Target, a transcription regulator AsnC/Lrp ligand binding domain-containing protein: MVIGVTMINVVPGQEKATYSELCDLDGVKEVYHVFGEYDFVAVIDVQGLSALNKLVDHIRENKSVTATKTVVGAEL

Starting binder, a 124-residue nanobody (VHH), numbered sequentially: QVQLVESGGGLVQPGGSLRLSCAASGFTSPPKAMAWFRQAPGKEREGVSWLQVKKGRPTYVDSVKDRFTISRHNANNTVYLQMNMLKPEDTAIYYCAANDYIPHEYEEENFDYWGQGTQVTVSS

Modelled complex:
Amino acid sequence: MVIGVTMINVVPGQEKATYSELCDLDGVKEVYHVFGEYDFVAVIDVQGLSALNKLVDHIRENKSVTATKTVVGAEL
Amino acid sequence: QVQLVESGGGLVQPGGSLRLSCAASGFTSPPKAMAWFRQAPGKEREGVSWLQVKKGRPTYVDSVKDRFTISRHNANNTVYLQMNMLKPEDTAIYYCAANDYIPHEYEEENFDYWGQGTQVTVSS
Repeated sequence: MVIGVTMINVVPGQEKATYSELCDLDGVKEVYHVFGEYDFVAVIDVQGLSALNKLVDHIRENKSVTATKTVVGAEL
Repeated sequence: QVQLVESGGGLVQPGGSLRLSCAASGFTSPPKAMAWFRQAPGKEREGVSWLQVKKGRPTYVDSVKDRFTISRHNANNTVYLQMNMLKPEDTAIYYCAANDYIPHEYEEENFDYWGQGTQVTVSS
């Protein structure tokens, strides 16, 4: 189990459509609309770092997604 | 053409139960969100329960939590509302609503497809 938090920006005007698409992705647990530098925060829960990378790559392939930044859950 | 057909309404005594059904047809692909709204006499239509269909994630308004259960039949785009421990304040016309997308807010204005409604009356 790997937890990722991906911050996402989208093309202006595509927020509603992209939110729906993000919510419907396997491995995306939650999507939050936020204020600030990014439009959305997605909480990702998948099996392993390879799965996390594939899901983030899939999100980046969305034509409406303009930027992503992912932080990965770490042991302390 | 998209159709939503509600059924299962009726007259019931306080403390009783009813099960509402909403059958969705005519969508090009399965609806992504389905919801139940209700409108009591003299009141605005309000959300009762909603479901993200693929993930099966139910949500309820506080006044019906633990009494109502939203569910769906995987094979036929049918959503149910099991209503238990009914109270007179649950008396309303119950509407099914659906979208082919997941809305950011589950407010009335964010649903594109609606049924005609089914009456639920809770009285002695």

The site on the target comprised Glu15, Lys16, Ala17, Tyr19, Ser20, Cys23 and Asp24 in helices, Leu25, Asp26 and Val28 in loops, and Lys29, Glu30, His33 and Phe40 in strands. All structures were computed, and binding changes reflect how a predictive model judged each variant's interface, not measurements. Each trial altered the template, meaning the best binder so far.

## Trial 1: H104Y

His104 in the binder's CDR3 had no assignable contacts, because the starting design could not be placed reliably on the target. With H104Y, predicted binding was greatly improved, and the variant became the template. Tyr104 lay against the target's Lys16, Tyr19, His33 and Phe40. Its larger ring probably suited this surface of aromatic rings and lysine methylenes, anchoring the loop.

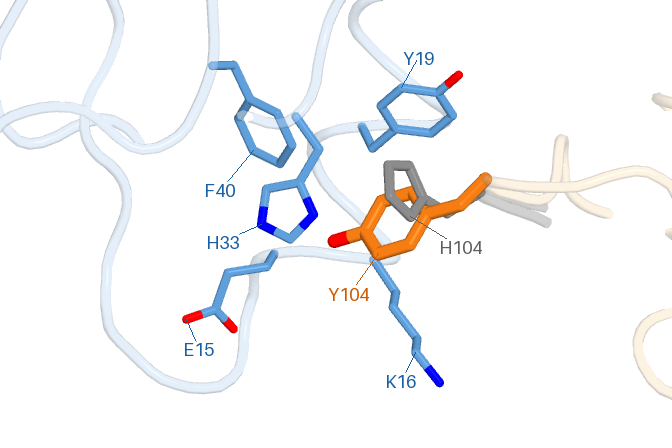
H104Y beside target Glu15, Lys16, Tyr19, His33 and Phe40, with the old side chain gray, the new one orange and target residues blue. Only one of the repeated predictions is pictured each time, with dashes for its possible hydrogen bonds; the text goes by what most predictions agree on, which may be fewer bonds.

## Trial 2: P31I+Q52L+Y104L

The binder's Pro31 (CDR1) had no consistent contact, Gln52 (CDR2) grazed target Cys23, and Tyr104 occupied the aromatic patch. The combination was a poorer predicted binder and was dropped. Neither Ile31 nor Leu52 engaged the target steadily, and Leu104 kept Lys16, Tyr19 and His33 but lost Phe40. Target Asp24 exchanged its packing with binder Lys54 and Lys55 for Lys32 and Ile102, while Lys54 formed a salt bridge with target Asp26. Losing the ring may have mattered, but the substitutions were not separated here.

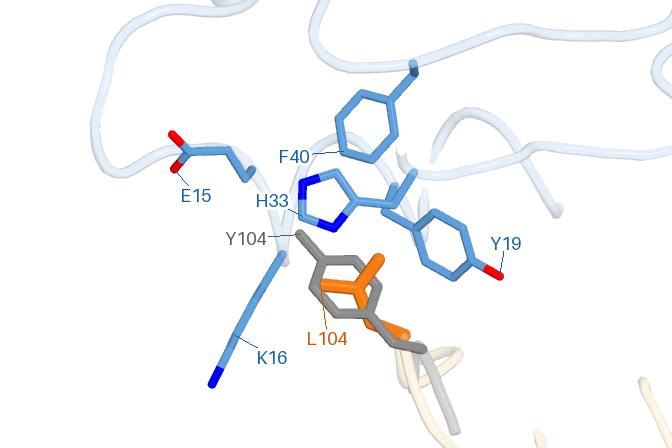
Y104L with target Glu15, Lys16, Tyr19, His33 and Phe40.

## Trial 3: Y101L

Tyr101 in CDR3 made only glancing contact with target Ser20. The leucine variant came out ahead in the prediction and was adopted. Leu101 rested against Ser20, although binder Lys54 lost a hydrogen bond to the backbone of target Asp24. The smaller, branched side chain may have fitted the helix surface more closely than the ring.

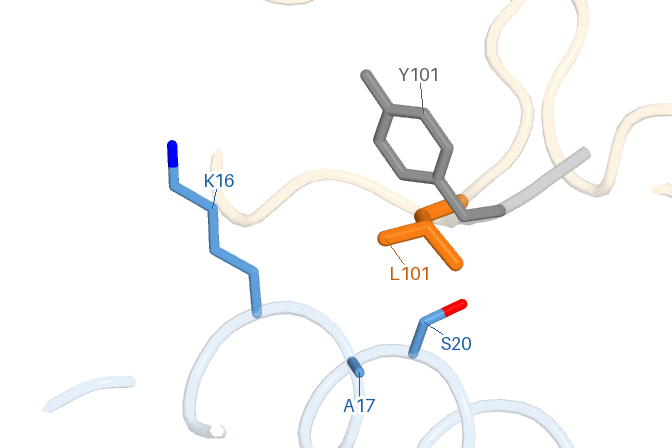
Y101L near target Lys16, Ala17 and Ser20.

## Trial 4: K54N

Lys54 in CDR2 lay along target Asp24. Asparagine here was predicted to bind much more weakly, and lysine stayed. The variant had no reliable docking position, so its contacts could not be read. A short, neutral side chain presumably lacked the reach and positive charge suited to the acidic region around target Asp24 and Asp26.

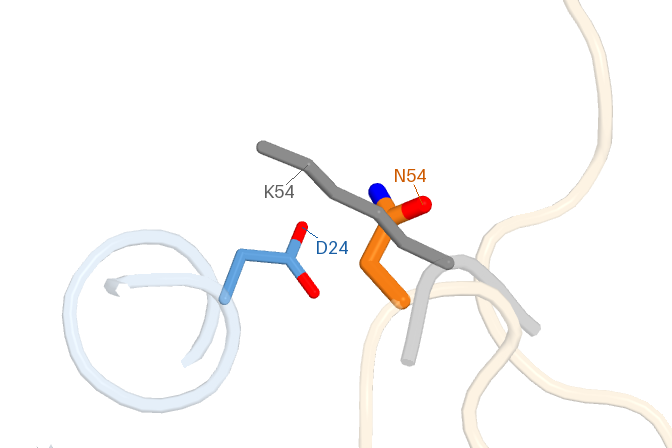
K54N overlaid on the template's pose, with target Asp24.

## Trial 5: K32R+K54M+P103I

In the template, Lys32 (CDR1) formed a salt bridge with target Asp24, Lys54 leaned on the same aspartate, and Pro103 (CDR3) brushed target Tyr19. The predicted effect was strongly negative, and the set was discarded. No dependable complex emerged. Methionine removed the charge at 54, arginine enlarged the cation at 32, and isoleucine released a backbone constraint at 103. Any of these could have contributed.

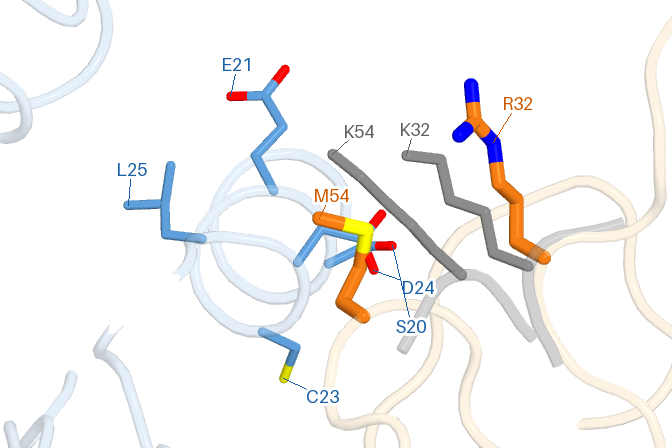
K32R and K54M overlaid on the template's pose, with target Ser20, Glu21, Cys23, Asp24 and Leu25.

## Trial 6: R57D

Arg57 in CDR2 formed a salt bridge with target Glu30 and a hydrogen bond to the backbone of target Lys29. Predicted binding was sharply reduced by the aspartate, which was not kept. The model no longer settled on an orientation for the binder. Placing a carboxylate near Glu30 probably turned attraction into repulsion.

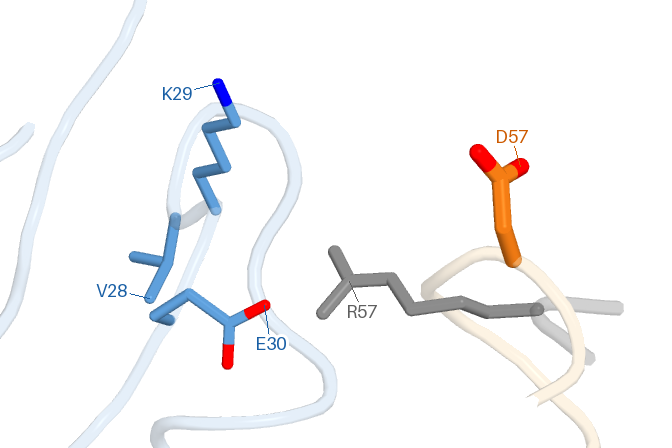
R57D overlaid on the template's pose, with target Val28, Lys29 and Glu30.

## Trial 7: A33L+Q52R+N110D

Binder Ala33 (CDR1) and Asn110 (CDR3) had no persistent contacts, and Gln52 only skimmed target Cys23. This variant was a better predicted binder, and all three substitutions entered the template. Arg52 now pressed against Cys23, whereas Leu33 and Asp110 still made no steady contact. Binder Tyr104 lost a hydrogen bond to the backbone of target Lys16. Arginine's longer reach was a plausible source of the gain, but the other two substitutions might have helped by shaping the loops.

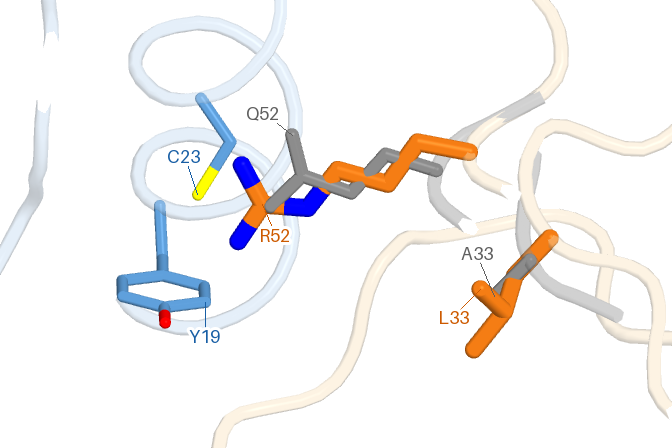
Q52R and A33L, with target Tyr19 and Cys23.

## Trial 8: R57Y

In the current template, Arg57 still paired with target Glu30. Predicted binding was essentially unchanged with tyrosine, so arginine was retained. Tyr57 made no regular contact with the target. The salt bridge therefore seemed dispensable in this background, suggesting that R57D had suffered more from its negative charge than from the loss of arginine.

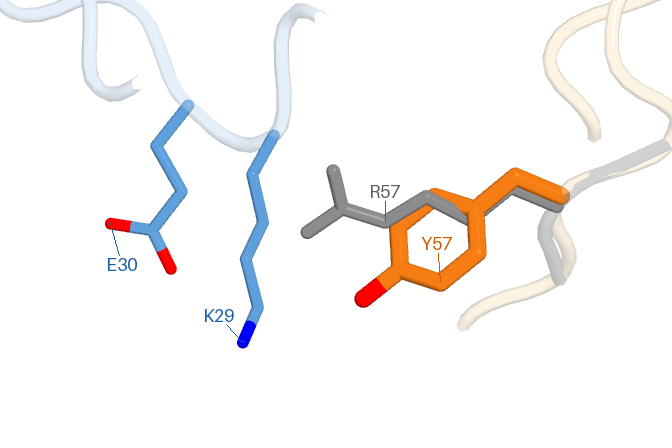
R57Y near target Lys29 and Glu30.

## Trial 9: I102F

Ile102 in CDR3 sat against target Ser20 and Cys23, and its backbone made a hydrogen bond to Ser20. The phenylalanine variant came out far behind in the prediction and was set aside. Its placement on the target was uncertain. A bulky, rigid ring may not have fitted where the loop approached the helix so closely.

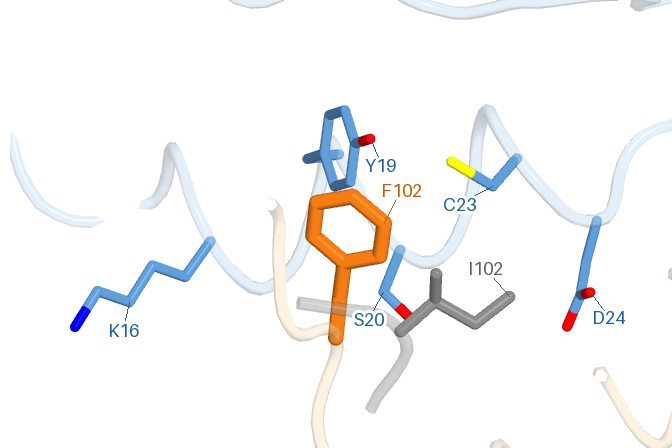
I102F overlaid on the template's pose, with target Lys16, Tyr19, Ser20, Cys23 and Asp24.

## Trial 10: P58T

Pro58 in CDR2 had no lasting contact with the target. Threonine left predicted binding about the same, and the template stood. Thr58 did not engage the target either, and the proline's rigidity was apparently not needed to position the neighboring residues.

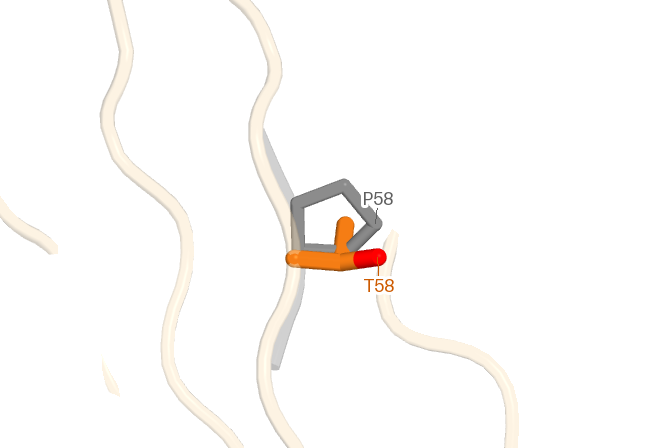
P58T, with no target residue close enough to be drawn.

## Trial 11: Y104L

Tyr104, which contacted target Lys16, Tyr19, His33 and Phe40, was now replaced by leucine with no other change. The result was a much poorer predicted binder, and tyrosine remained. Leu104 reached Tyr19 and His33 but neither Lys16 nor Phe40. Hydrophobicity alone seemed insufficient, probably because spanning this patch required a broad, flat side chain.

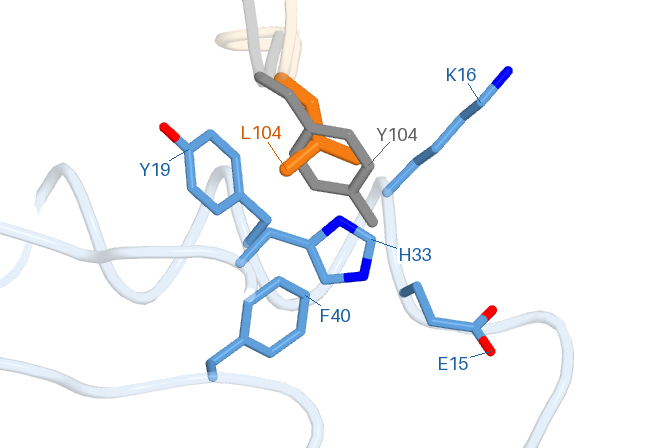
Y104L beside target Glu15, Lys16, Tyr19, His33 and Phe40.

## Trial 12: L101Y

Leu101, lying against target Ser20, was returned to the starting tyrosine. The predicted effect was negative, so leucine was kept. Tyr101 again made only marginal contact with Ser20. This mirrored trial 3 in a later template and supported the inference that leucine fitted this surface better.

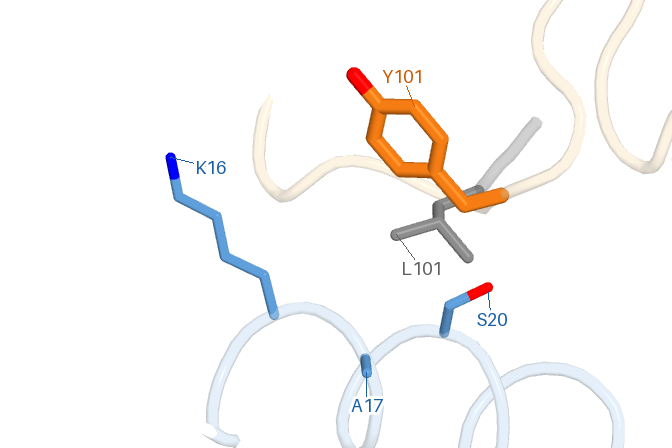
L101Y near target Lys16, Ala17 and Ser20.

## Trial 13: K54R

Lys54, resting on target Asp24, was exchanged for another long, basic residue. The variant came out level with the template in the prediction and was not adopted. Arg54 preserved the packing and added a hydrogen bond to the Asp24 backbone and a salt bridge with target Asp26. These additions brought no evident predicted gain, for reasons the contacts did not reveal. Together with K54N, the result suggested that length and positive charge mattered more than which basic residue supplied them.

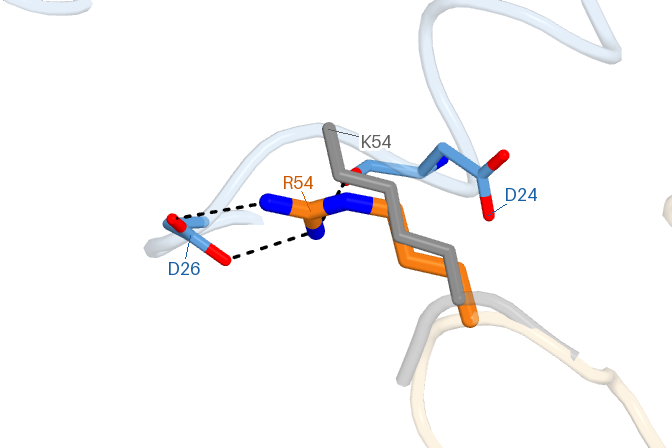
K54R with target Asp24 and Asp26.

## Trial 14: R52Y+K55W+I102Q

Binder Arg52 contacted target Cys23, and Ile102 contacted Ser20 and Cys23. Lys55 in CDR2 lay against target Asp24 and made hydrogen bonds to the backbones of Cys23, Leu25 and Val28. The variant was predicted to bind far more weakly and was rejected. It could not be docked with confidence. Tryptophan probably could not reproduce the way a lysine amine donates to several backbone carbonyls at a helix end. However, Tyr52 and the polar Gln102 also altered the surface facing Cys23, so the cause remained unresolved.

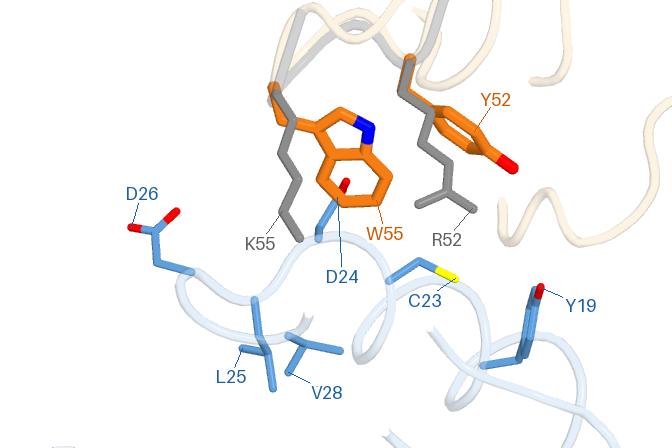
K55W and R52Y overlaid on the template's pose, with target Tyr19, Cys23, Asp24, Leu25, Asp26 and Val28.

## Trial 15: S29D+L101I+Y104L

Ser29 in CDR1 had no stable contact, Leu101 touched target Ser20, and Tyr104 covered the aromatic patch. Predicted binding was greatly reduced, and none of the substitutions was carried forward. The binder's position was left undefined. Y104L had caused a large predicted loss by itself and could have explained this one, leaving the effects of Asp29 and Ile101 unknown.

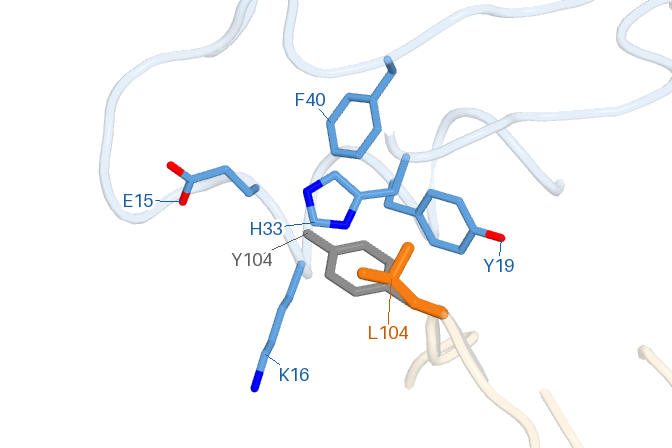
Y104L overlaid on the template's pose, with target Glu15, Lys16, Tyr19, His33 and Phe40.

## Trial 16: Y104K

Lysine replaced Tyr104, whose partners were still target Lys16, Tyr19, His33 and Phe40. This variant fell well behind in the prediction, and the template was retained. Like leucine in trial 11, Lys104 contacted only Tyr19 and His33. A narrow, flexible chain probably could not cover the patch, and its charge may also have been unfavorable near target Lys16.

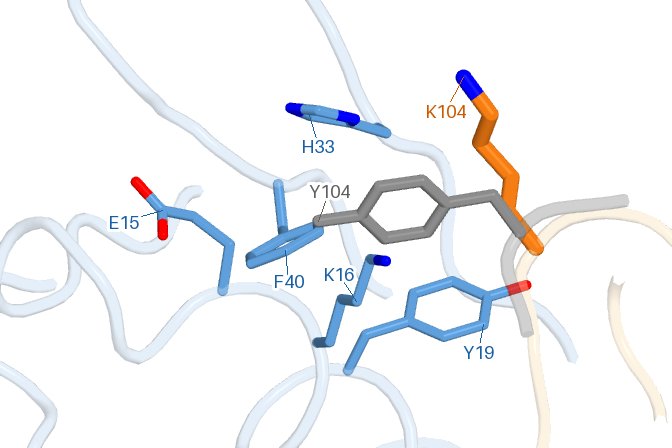
Y104K beside target Glu15, Lys16, Tyr19, His33 and Phe40.

## The resulting design

The best design came from trial 7 and carried A33L+Q52R+Y101L+H104Y+N110D. It had a confidently modelled interface and was a far better predicted binder than the starting nanobody.

Final sequence: QVQLVESGGGLVQPGGSLRLSCAASGFTSPPKLMAWFRQAPGKEREGVSWLRVKKGRPTYVDSVKDRFTISRHNANNTVYLQMNMLKPEDTAIYYCAANDLIPYEYEEEDFDYWGQGTQVTVSS

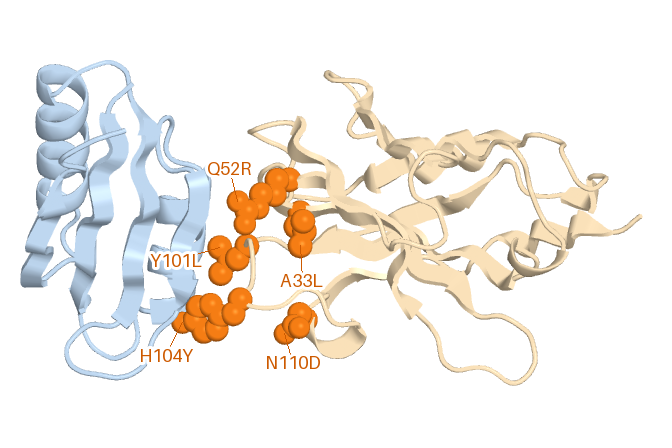
The whole final complex, with the target pale blue, the binder pale orange and side chains that differ from the start as orange spheres.

In CDR3, the predictions favored tyrosine at 104, spanning target Lys16, Tyr19, His33 and Phe40, over histidine, leucine or lysine. Along the target helix they favored compact aliphatic side chains: leucine at 101 against Ser20, and isoleucine at 102 against Ser20 and Cys23. Aromatic rings fared worse at both positions.

Around target Cys23 and Asp24, the favored binder surface was basic. Position 54 accepted lysine or arginine, but not asparagine. Lys32 paired with Asp24, Arg52 lay against Cys23, and Lys55 bonded to the backbone of Cys23, Leu25 and Val28, although none of these three positions was varied alone. Position 57, near target Glu30, tolerated arginine or tyrosine, and position 58 tolerated proline or threonine. Overall, the predictions argued against giving up the tyrosine at 104, adding aromatic bulk at 101 or 102, putting a short neutral residue at 54, or placing a negative charge at 57.